The target was a protein from Alphaproteobacteria containing a thioredoxin-like fold domain, and the binder was a nanobody (VHH) of 117 residues.

Target sequence: MNELKLIAIITVMTVGGMSKAFADQMVFVHSPGCMYCQMWREEILPIYHKTAEGKRLPLREVNLDKGMPDDLKDLAYPSFTPTFIIVDSENHEVGRILGYNPEFFWGFVQKFIRKIDPKFES

Starting nanobody: QLQLVESGGGLVQAGGSLRLSCTASGSTDVMGWFRQGPGKEREFVAYIRVSDGSTYYADSVKGRFTISRDNAKNTLYLQMNSLKSEDTAVYYCAAVRLLPGGYYQVWGKGTRVTVSS

A model of the two together, with the target as the first chain:
């Protein structure tokens, strides 16, 4: 067994436990005058954290008027609010939902969760 | 293309009432009111979803303001009762229209409400 291979394996395992700087997240990109952002706040936000989807993807709010945070600057810049960006624990984009349609919102969220968690059930 | 025309603003004494109107030049999917007071950011007041008539209000206006819509006239109303000096603002009508491939939001020019004590 090669000592360098063990170091590489340990490095791979520590990447899995490395800092946990980010969980998988739902990034809600919004602005103050956005009507559909407000509709989401009134209709979904009160129950979001109680859903299986919301527990799986903790919410992170980003005010686009203040710009994207440094740790999200590599994502394609949102040209539209609301935009919901699902990111994995390494801040890689899994998918994004442009706008808010209550008929389809949860279906899109579930589809993107299953890309990182194929056995997800809501 | 979608145009919003507001009316009904004015000077009113505290405790009084005022009714705002907003007429849309075409179909809308959601209509609502925002307001901007002196030195403040624009804030949400109320909206109505056209498809089912459901309404939502900011906590600061619940029980005092009523949003409604006349579907035949594409006209949105805001009945404002028990007005307070903190309700002094420019009130903006906003509307959203769904389109294939997206949607867009438009604003009215605003109508001024001044509540005197």
């Amino acid at each position: 067994m090669n000592e360098l291979k063990l170091i590489a394996i340990i490095t791979v395992m520590t990447v899995g436990g490395m800092s946990k700087a980010f969980a998988d997240q739902m990034v809600f990109v919004h602005s103050p005058g956005c009507m559909y952002c407000q509709m989401w706040r009134e209709e979904i936000l009160p129950i979001y954290h109680k859903t299986a989807e919301g527990k799986r993807l903790p919410l992170r709010e980003v005010n686009l008027d203040k710009g994207m945070p440094d740790d999200l600057k590599d994502l394609a810049y949102p040209s539209f609010t609301p935009t919901f960006i699902i990111v994995d624990s390494e801040n890689h984009e899994v998918g994004r939902i442009l706008g808010y349609n209550p008929e389809f919102f949860w279906g899109f969220v579930q589809k993107f969760i299953r890309k990182i968690d194929p056995k997800f059930e809501s | 293309q979608l145009q919003l025309v507001e009316s009904g603003g004015g000077l009113v004494q505290a405790g009084g009432s005022l009714r705002l109107s907003c007429t849309a030049s075409g179909s809308t999917d959601v209509m609502g009111w925002f307001r901007q007071g002196p030195g403040k950011e624009r804030e949400f007041v109320a909206y109505i979803r056209v498809s089912d008539g459901s309404t939502y209000y900011a906590d600061s206006v619940k029980g005092r303001f009523t949003i409604s819509r006349d579907n035949a006239k594409n006209t949105l109303y805001l009945q404002m009762n028990s007005l307070k000096s903190e309700d002094t603002a420019v009130y903006y009508c906003a509307a959203v229209r769904l389109l294939p491939g997206g949607y867009y939001q438009v604003w009215g020019k605003g109508t001024r409400v001044t509540v005197s004590s």

The site combined a helical stretch of the target, bearing M35, Y36, Q38, M39 and the acidic E42 and E43, with loops around G33, F80 to P82 and G99 to F104. Residues are numbered sequentially along each chain, without an antibody scheme, and all substitutions belong to the binder. Each step was compared with the reference, the best design up to that point. All structures were computed, and the binding effects estimated from them have not been checked by experiment.

## Step 1: R49F

R49F was predicted to weaken binding greatly. In the starting design, binder R49 formed a salt bridge with target E43, whereas the phenylalanine variant could not be placed reliably on the target. An uncharged ring cannot pair with a carboxylate, which probably accounted for the loss.

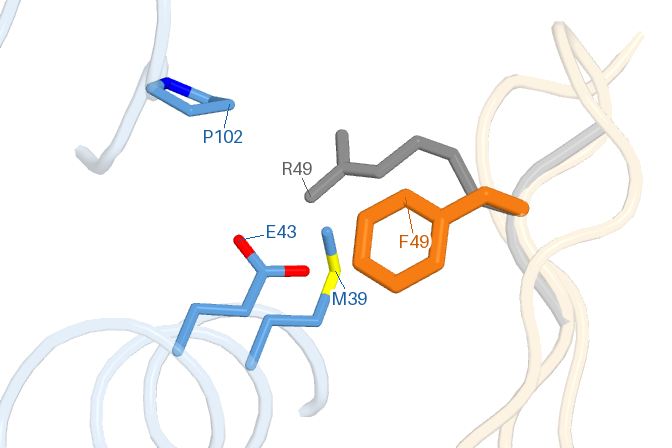
R49F laid onto the earlier pose, with the old side chain in gray, the new one in orange and target M39, E43 and P102 in blue. Throughout, dashed lines are the polar contacts of just the one model drawn; the text goes by what most predictions agree on, which may be fewer bonds.

## Step 2: V30Y

With V30Y, the modelled interaction became much weaker. The valine had nestled against target M35, Y36 and M39, and tyrosine left the binder without a dependable binding mode. This largely nonpolar patch seemed to suit a compact aliphatic side chain better than a phenol ring.

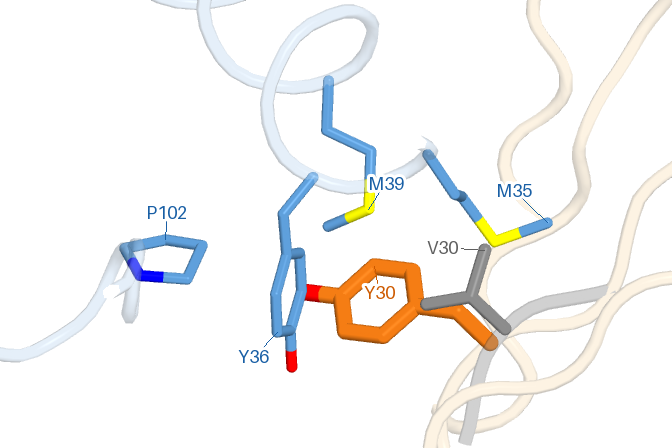
V30Y beside target M35, Y36, M39 and P102.

## Step 3: Q105I

Q105I was strongly disfavored by the calculation. Binder Q105 had hydrogen-bonded to the target backbone at G33 and M35. Isoleucine has no polar side-chain group to do this, a possible reason why no convincing complex emerged in this background.

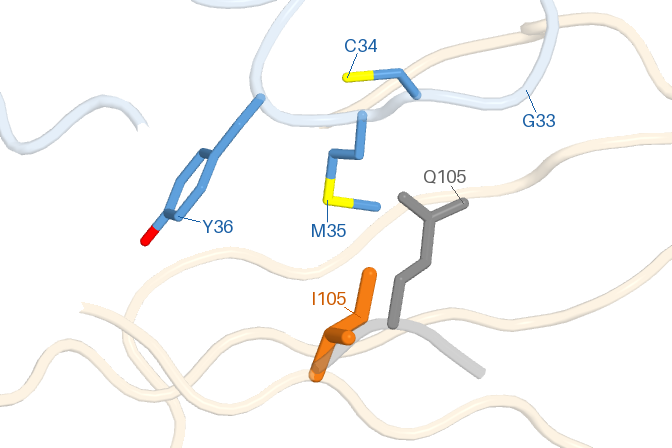
Q105I with target G33, C34, M35 and Y36.

## Step 4: V30W

V30W was expected to reduce affinity. Valine's fit against target M35, Y36 and M39 again gave way to an uncertain placement. Both aromatic replacements may have crowded the helix, although size alone could not explain why the larger tryptophan cost less than tyrosine.

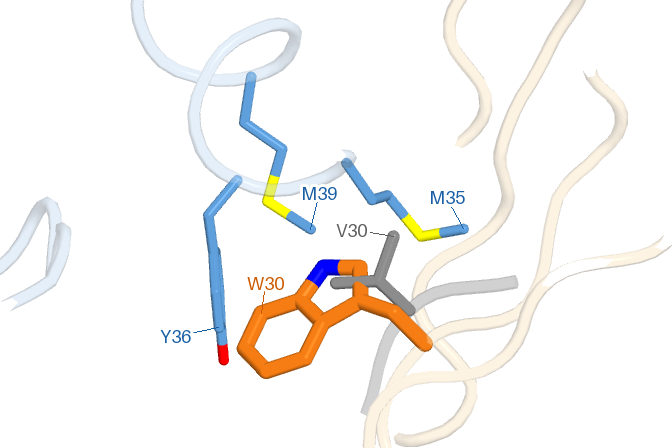
V30W next to target M35, Y36 and M39.

## Step 5: Y56F

Y56F left predicted affinity about the same and was not kept. Phenylalanine lay against target E42 and E43 just as tyrosine had. At this stage the ring appeared to supply the contact, with little help from the hydroxyl.

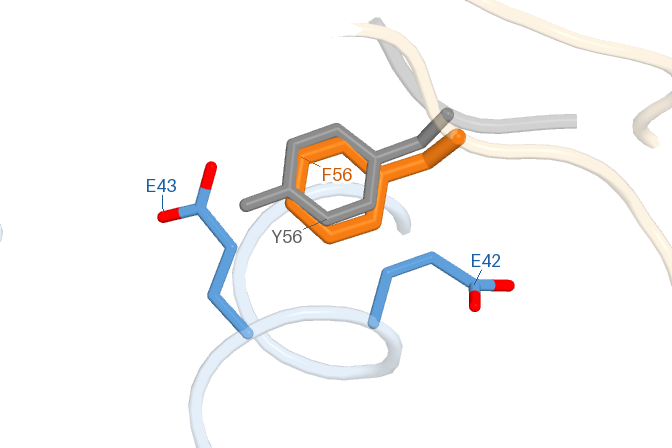
Y56F alongside target E42 and E43.

## Step 6: M31I and R49N

Together, M31I and R49N were predicted to destabilize the complex severely. Binder M31 had only grazed target M35, while R49 had paired with target E43, and the variant had no well-defined position. Asparagine is short and neutral, so the missing salt bridge was a likely cause, though an effect of M31I could not be separated from it.

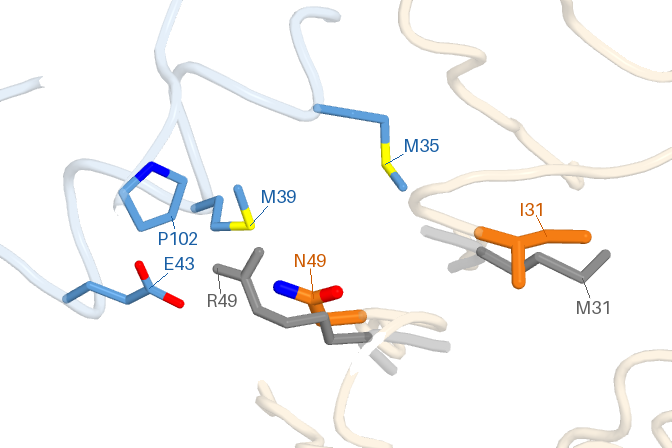
R49N and M31I with target M35, M39, E43 and P102.

## Step 7: Q105Y

Q105Y was expected to reduce affinity sharply. The glutamine's bonds to the backbone of target G33 and M35 had no identifiable replacement, as the binder's orientation became unclear. Tyrosine can form hydrogen bonds, but its rigid ring may have held the hydroxyl in an unsuitable place in this version of the binder.

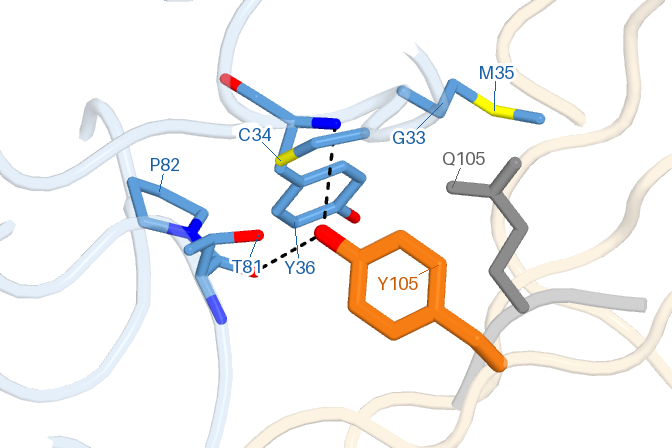
Q105Y near target G33 to Y36, T81 and P82.

## Step 8: Q105T

The modelled interaction got weaker with Q105T. No trustworthy arrangement was found, and threonine, though polar, may have been too short to reach the target backbone at G33 and M35 as glutamine had. The penalty was smaller than with isoleucine or tyrosine.

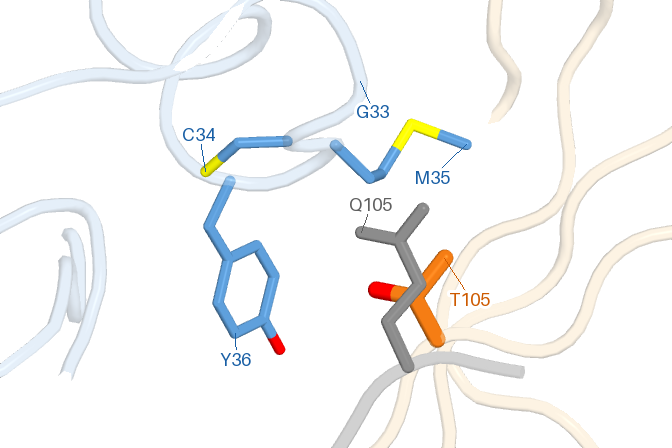
Q105T beside target G33, C34, M35 and Y36.

## Step 9: Y56R and Y103L

Combining Y56R with Y103L made little difference to predicted binding, and the starting design remained the reference. Arginine at 56 still touched target E42 but no longer E43, and formed no salt bridge. Leucine at 103 retained target Y36 while giving up F80 and G99. The contacts did not explain why this reduced packing was tolerated.

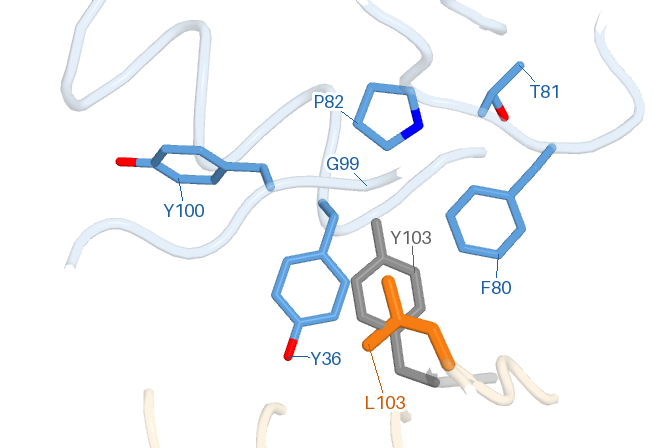
Y103L among target Y36, F80 to P82, G99 and Y100.

## Step 10: R49Y and Y103F

The calculation heavily disfavored R49Y with Y103F. Binder R49 had engaged target E43, and Y103 had rested on target Y36, F80 and G99, but the variant's contacts could not be assigned. Since Y103F preserved the ring, suspicion fell on the lost charge at 49, consistent with step 1 but not isolated here.

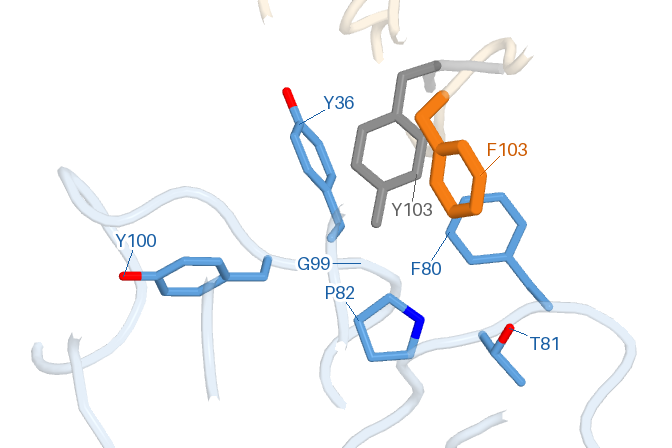
Y103F overlaid on the earlier pose, with target Y36, F80 to P82, G99 and Y100.

## Step 11: V30I and R49V

V30I with R49V was predicted to weaken binding substantially. Isoleucine added a carbon where the binder met target M35, Y36 and M39, and valine removed the positive partner of target E43. The resulting complex was poorly defined. Because R49 changed too, this step said little about isoleucine at 30.

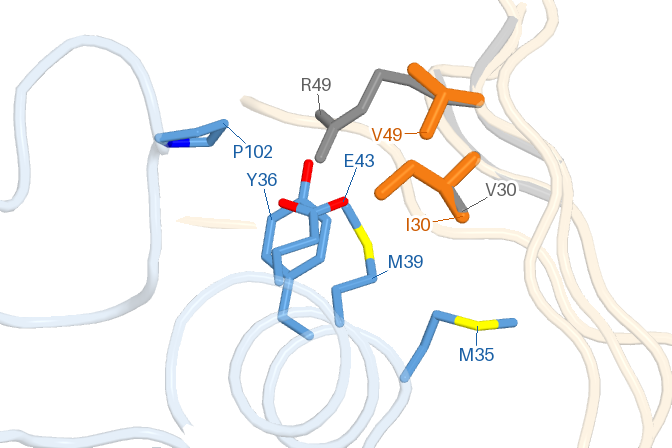
V30I and R49V on the earlier pose, with target M35, Y36, M39, E43 and P102.

## Step 12: V96G and Y104S

V96G with Y104S was predicted to strengthen binding, and both were carried into a new reference. Binder V96 had leaned on target M35 and Y36, whereas glycine only brushed Y36. Binder Y104 had lacked a consistent partner, and serine also made just a glancing contact with target Y36.

Nearby, binder R97 gained a backbone hydrogen bond to target Y36. Smaller side chains and glycine's flexibility may have let the binder's CDR3 loop settle differently against that tyrosine, but neither substitution could be credited alone.

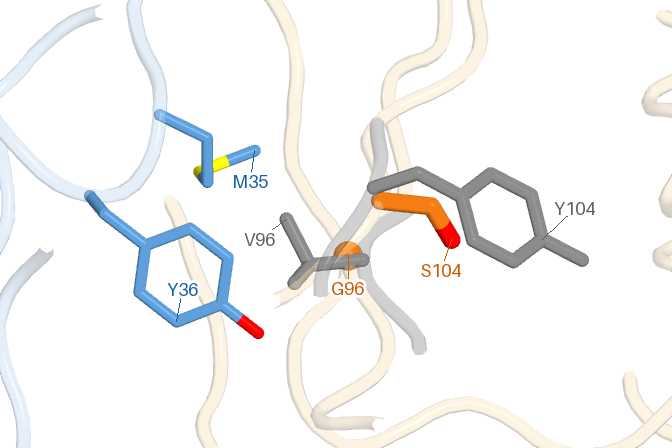
V96G and Y104S with target M35 and Y36.

## Step 13: R49P and Y103P

Introducing R49P and Y103P made the modelled interaction far weaker. In the reference, binder R49 paired with target E43, while Y103 sat against target Y36, F80, P82 and G99 and hydrogen-bonded to the T81 backbone. The variant found no clear binding position. Proline offers neither charge nor an aromatic ring and also constrains the backbone, so either substitution could have contributed.

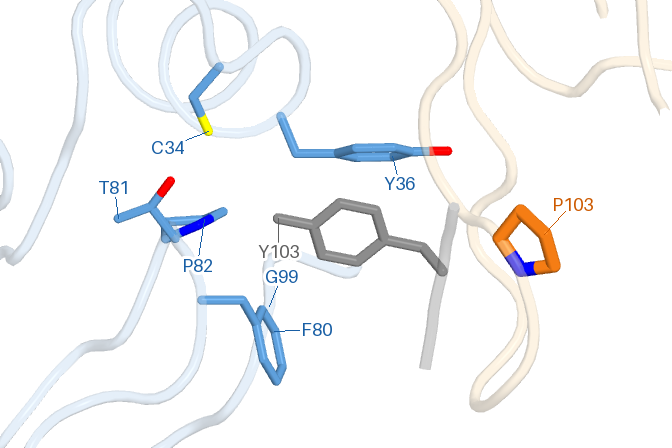
Y103P superimposed on the earlier pose, with target C34, Y36, F80 to P82 and G99.

## Step 14: D29S and Y47N

D29S with Y47N was expected to reduce affinity markedly. Binder D29 had made only marginal contact with target Y36, while Y47 had covered target M39 and E42 and hydrogen-bonded to E43. The variant's geometry was too uncertain to interpret. A small polar amide at 47 may have offered too little nonpolar surface to the helix, though D29S could also have mattered.

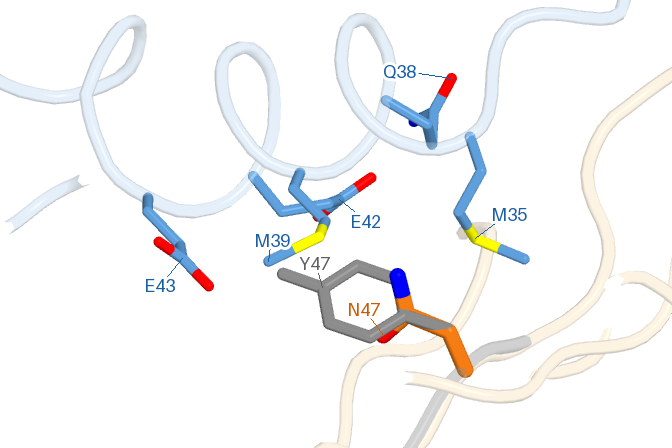
Y47N laid onto the earlier pose, with target M35, Q38, M39, E42 and E43.

## Step 15: Y47L

Y47L was predicted to stabilize the complex and became part of the reference. Leucine rested against target Q38, replacing tyrosine's packing on M39 and E42 and its hydrogen bond to E43. Binder Y56 now hydrogen-bonded to target E43, and binder A94 met target M35, although the backbone bond from binder R97 to target Y36 disappeared.

Leucine plausibly kept a nonpolar face toward the helix while allowing a shift that let Y56 take over the polar role.

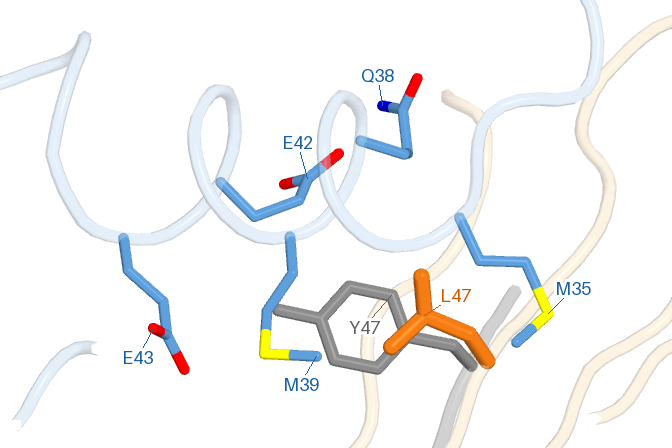
Y47L beside target M35, Q38, M39, E42 and E43.

## Step 16: L98N and Q105F

L98N with Q105F was favored by the calculation, and the pair was carried forward. At binder position 98, nonpolar contact with target Y36 became a hydrogen bond, an interaction well suited to an amide beside a tyrosine. Phenylalanine at 105 gave up the bonds to the target G33 and M35 backbone and had no persistent partner. Binder L47, R49 and Y56 all gained packing against target M39, while binder A94 left target M35.

The new bond and closer engagement of M39 may have outweighed these losses. Glutamine at 105 was therefore dispensable in this setting, despite the earlier penalties for replacing it, but whether phenylalanine itself helped remained unknown.

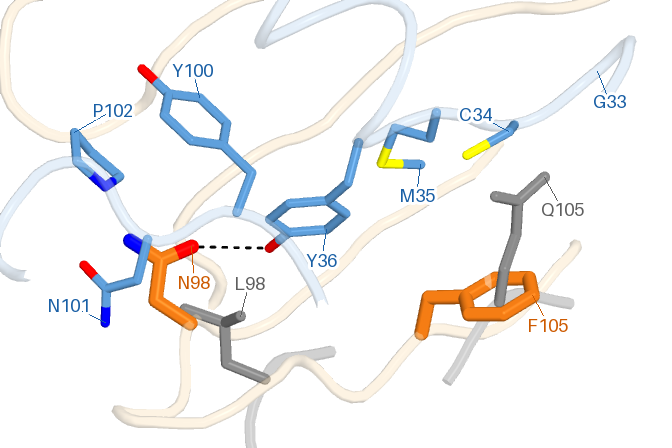
L98N and Q105F with target G33 to Y36 and Y100 to P102.

## Step 17: Y56K

Y56K was predicted to destabilize the complex greatly. Binder Y56 by now lay across target M39, E42 and E43 and hydrogen-bonded to E43. Lysine yielded no reliable complex despite having a charge complementary to the glutamates. The ring and hydroxyl may have become more important since steps 5 and 9, when tyrosine had a smaller role and could be replaced.

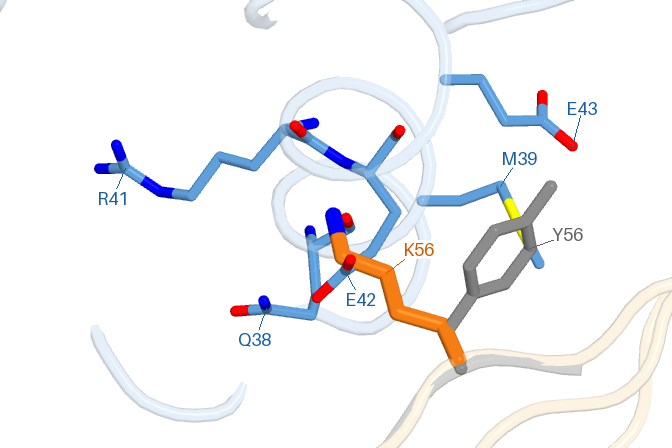
Y56K on the earlier pose, with target Q38, M39, R41, E42 and E43.

## Step 18: Y56E and L99M

With Y56E and L99M, the modelled interaction weakened drastically. Binder Y56 had engaged target M39, E42 and E43, and L99 had made a backbone hydrogen bond to target N101, but the variant's placement was unresolved. Glutamate removed the ring and was probably repelled by the acidic patch. Methionine could in principle keep a backbone bond, although its effect was not tested separately.

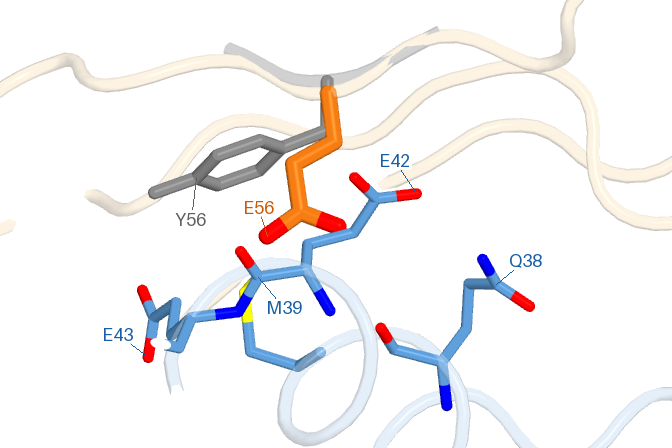
Y56E overlaid on the earlier pose, with target Q38, M39, E42 and E43.

## Step 19: N98L and Y103Q

N98L with Y103Q was expected to reduce affinity by a wide margin. Leucine at binder position 98 touched target Y36 and N101 but lost the hydrogen bond to Y36. Glutamine at 103 retained target Y36 and G99, lost F80, T81 and P82, and bonded to the backbone of target Y100 instead of T81.

Binder Y56 also lost contact with target M39, and the main-chain hydrogen bond between binder G102 and target L98 vanished. The disturbance thus seemed to spread across the interface, with neither substitution's share isolated.

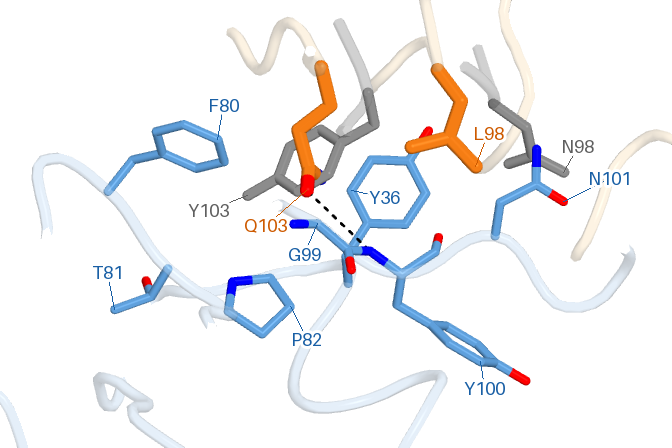
Y103Q and N98L among target Y36, F80 to P82 and G99 to N101.

## The resulting design

The best design overall came from step 16 and carried Y47L, V96G, L98N, Y104S and Q105F. It was predicted to bind far more strongly than the starting nanobody, with moderate confidence in the modelled interface.

Final nanobody: QLQLVESGGGLVQAGGSLRLSCTASGSTDVMGWFRQGPGKEREFVALIRVSDGSTYYADSVKGRFTISRDNAKNTLYLQMNSLKSEDTAVYYCAAGRNLPGGYSFVWGKGTRVTVSS

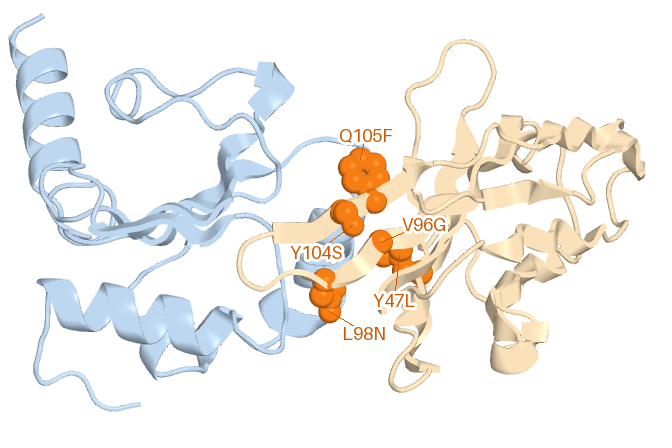
The whole final complex, with the target in pale blue, the binder in pale orange and side chains that differ from the start as orange spheres.

Along the target helix, the predictions favored nonpolar packing combined with polar partners for E43. Binder R49 supplied the salt bridge, and every variant lacking it was strongly disfavored. Tyrosine at 56 added a hydrogen bond to the same glutamate, leucine at 47 covered target Q38 and M39, and compact V30 fitted against target M35, Y36 and M39. Binder F34 and F44 also contributed packing but were never varied.

Around target Y36 and the neighboring loops, the predictions favored small residues at binder positions 96 and 104 and a hydrogen-bonding amide at 98, each supported only by paired substitutions. Binder Y103 spanned target Y36, F80 to P82 and G99, and binder P100 rested on target F104. In the final model, binder R97, L99 and G102 made backbone hydrogen bonds to target Y36, N101 and L98, respectively.

The calculations argued against removing the charge at binder position 49, placing aromatic rings at 30, or putting lysine or glutamate at 56 once tyrosine was fully engaged. Asparagine at 47 and proline or glutamine at 103 were also suspect, though, like glutamate at 56, they appeared only in pairs. Position 105 depended on context: glutamine was preferred in the starting design, and its replacement was favored only alongside L98N in an already remodelled interface.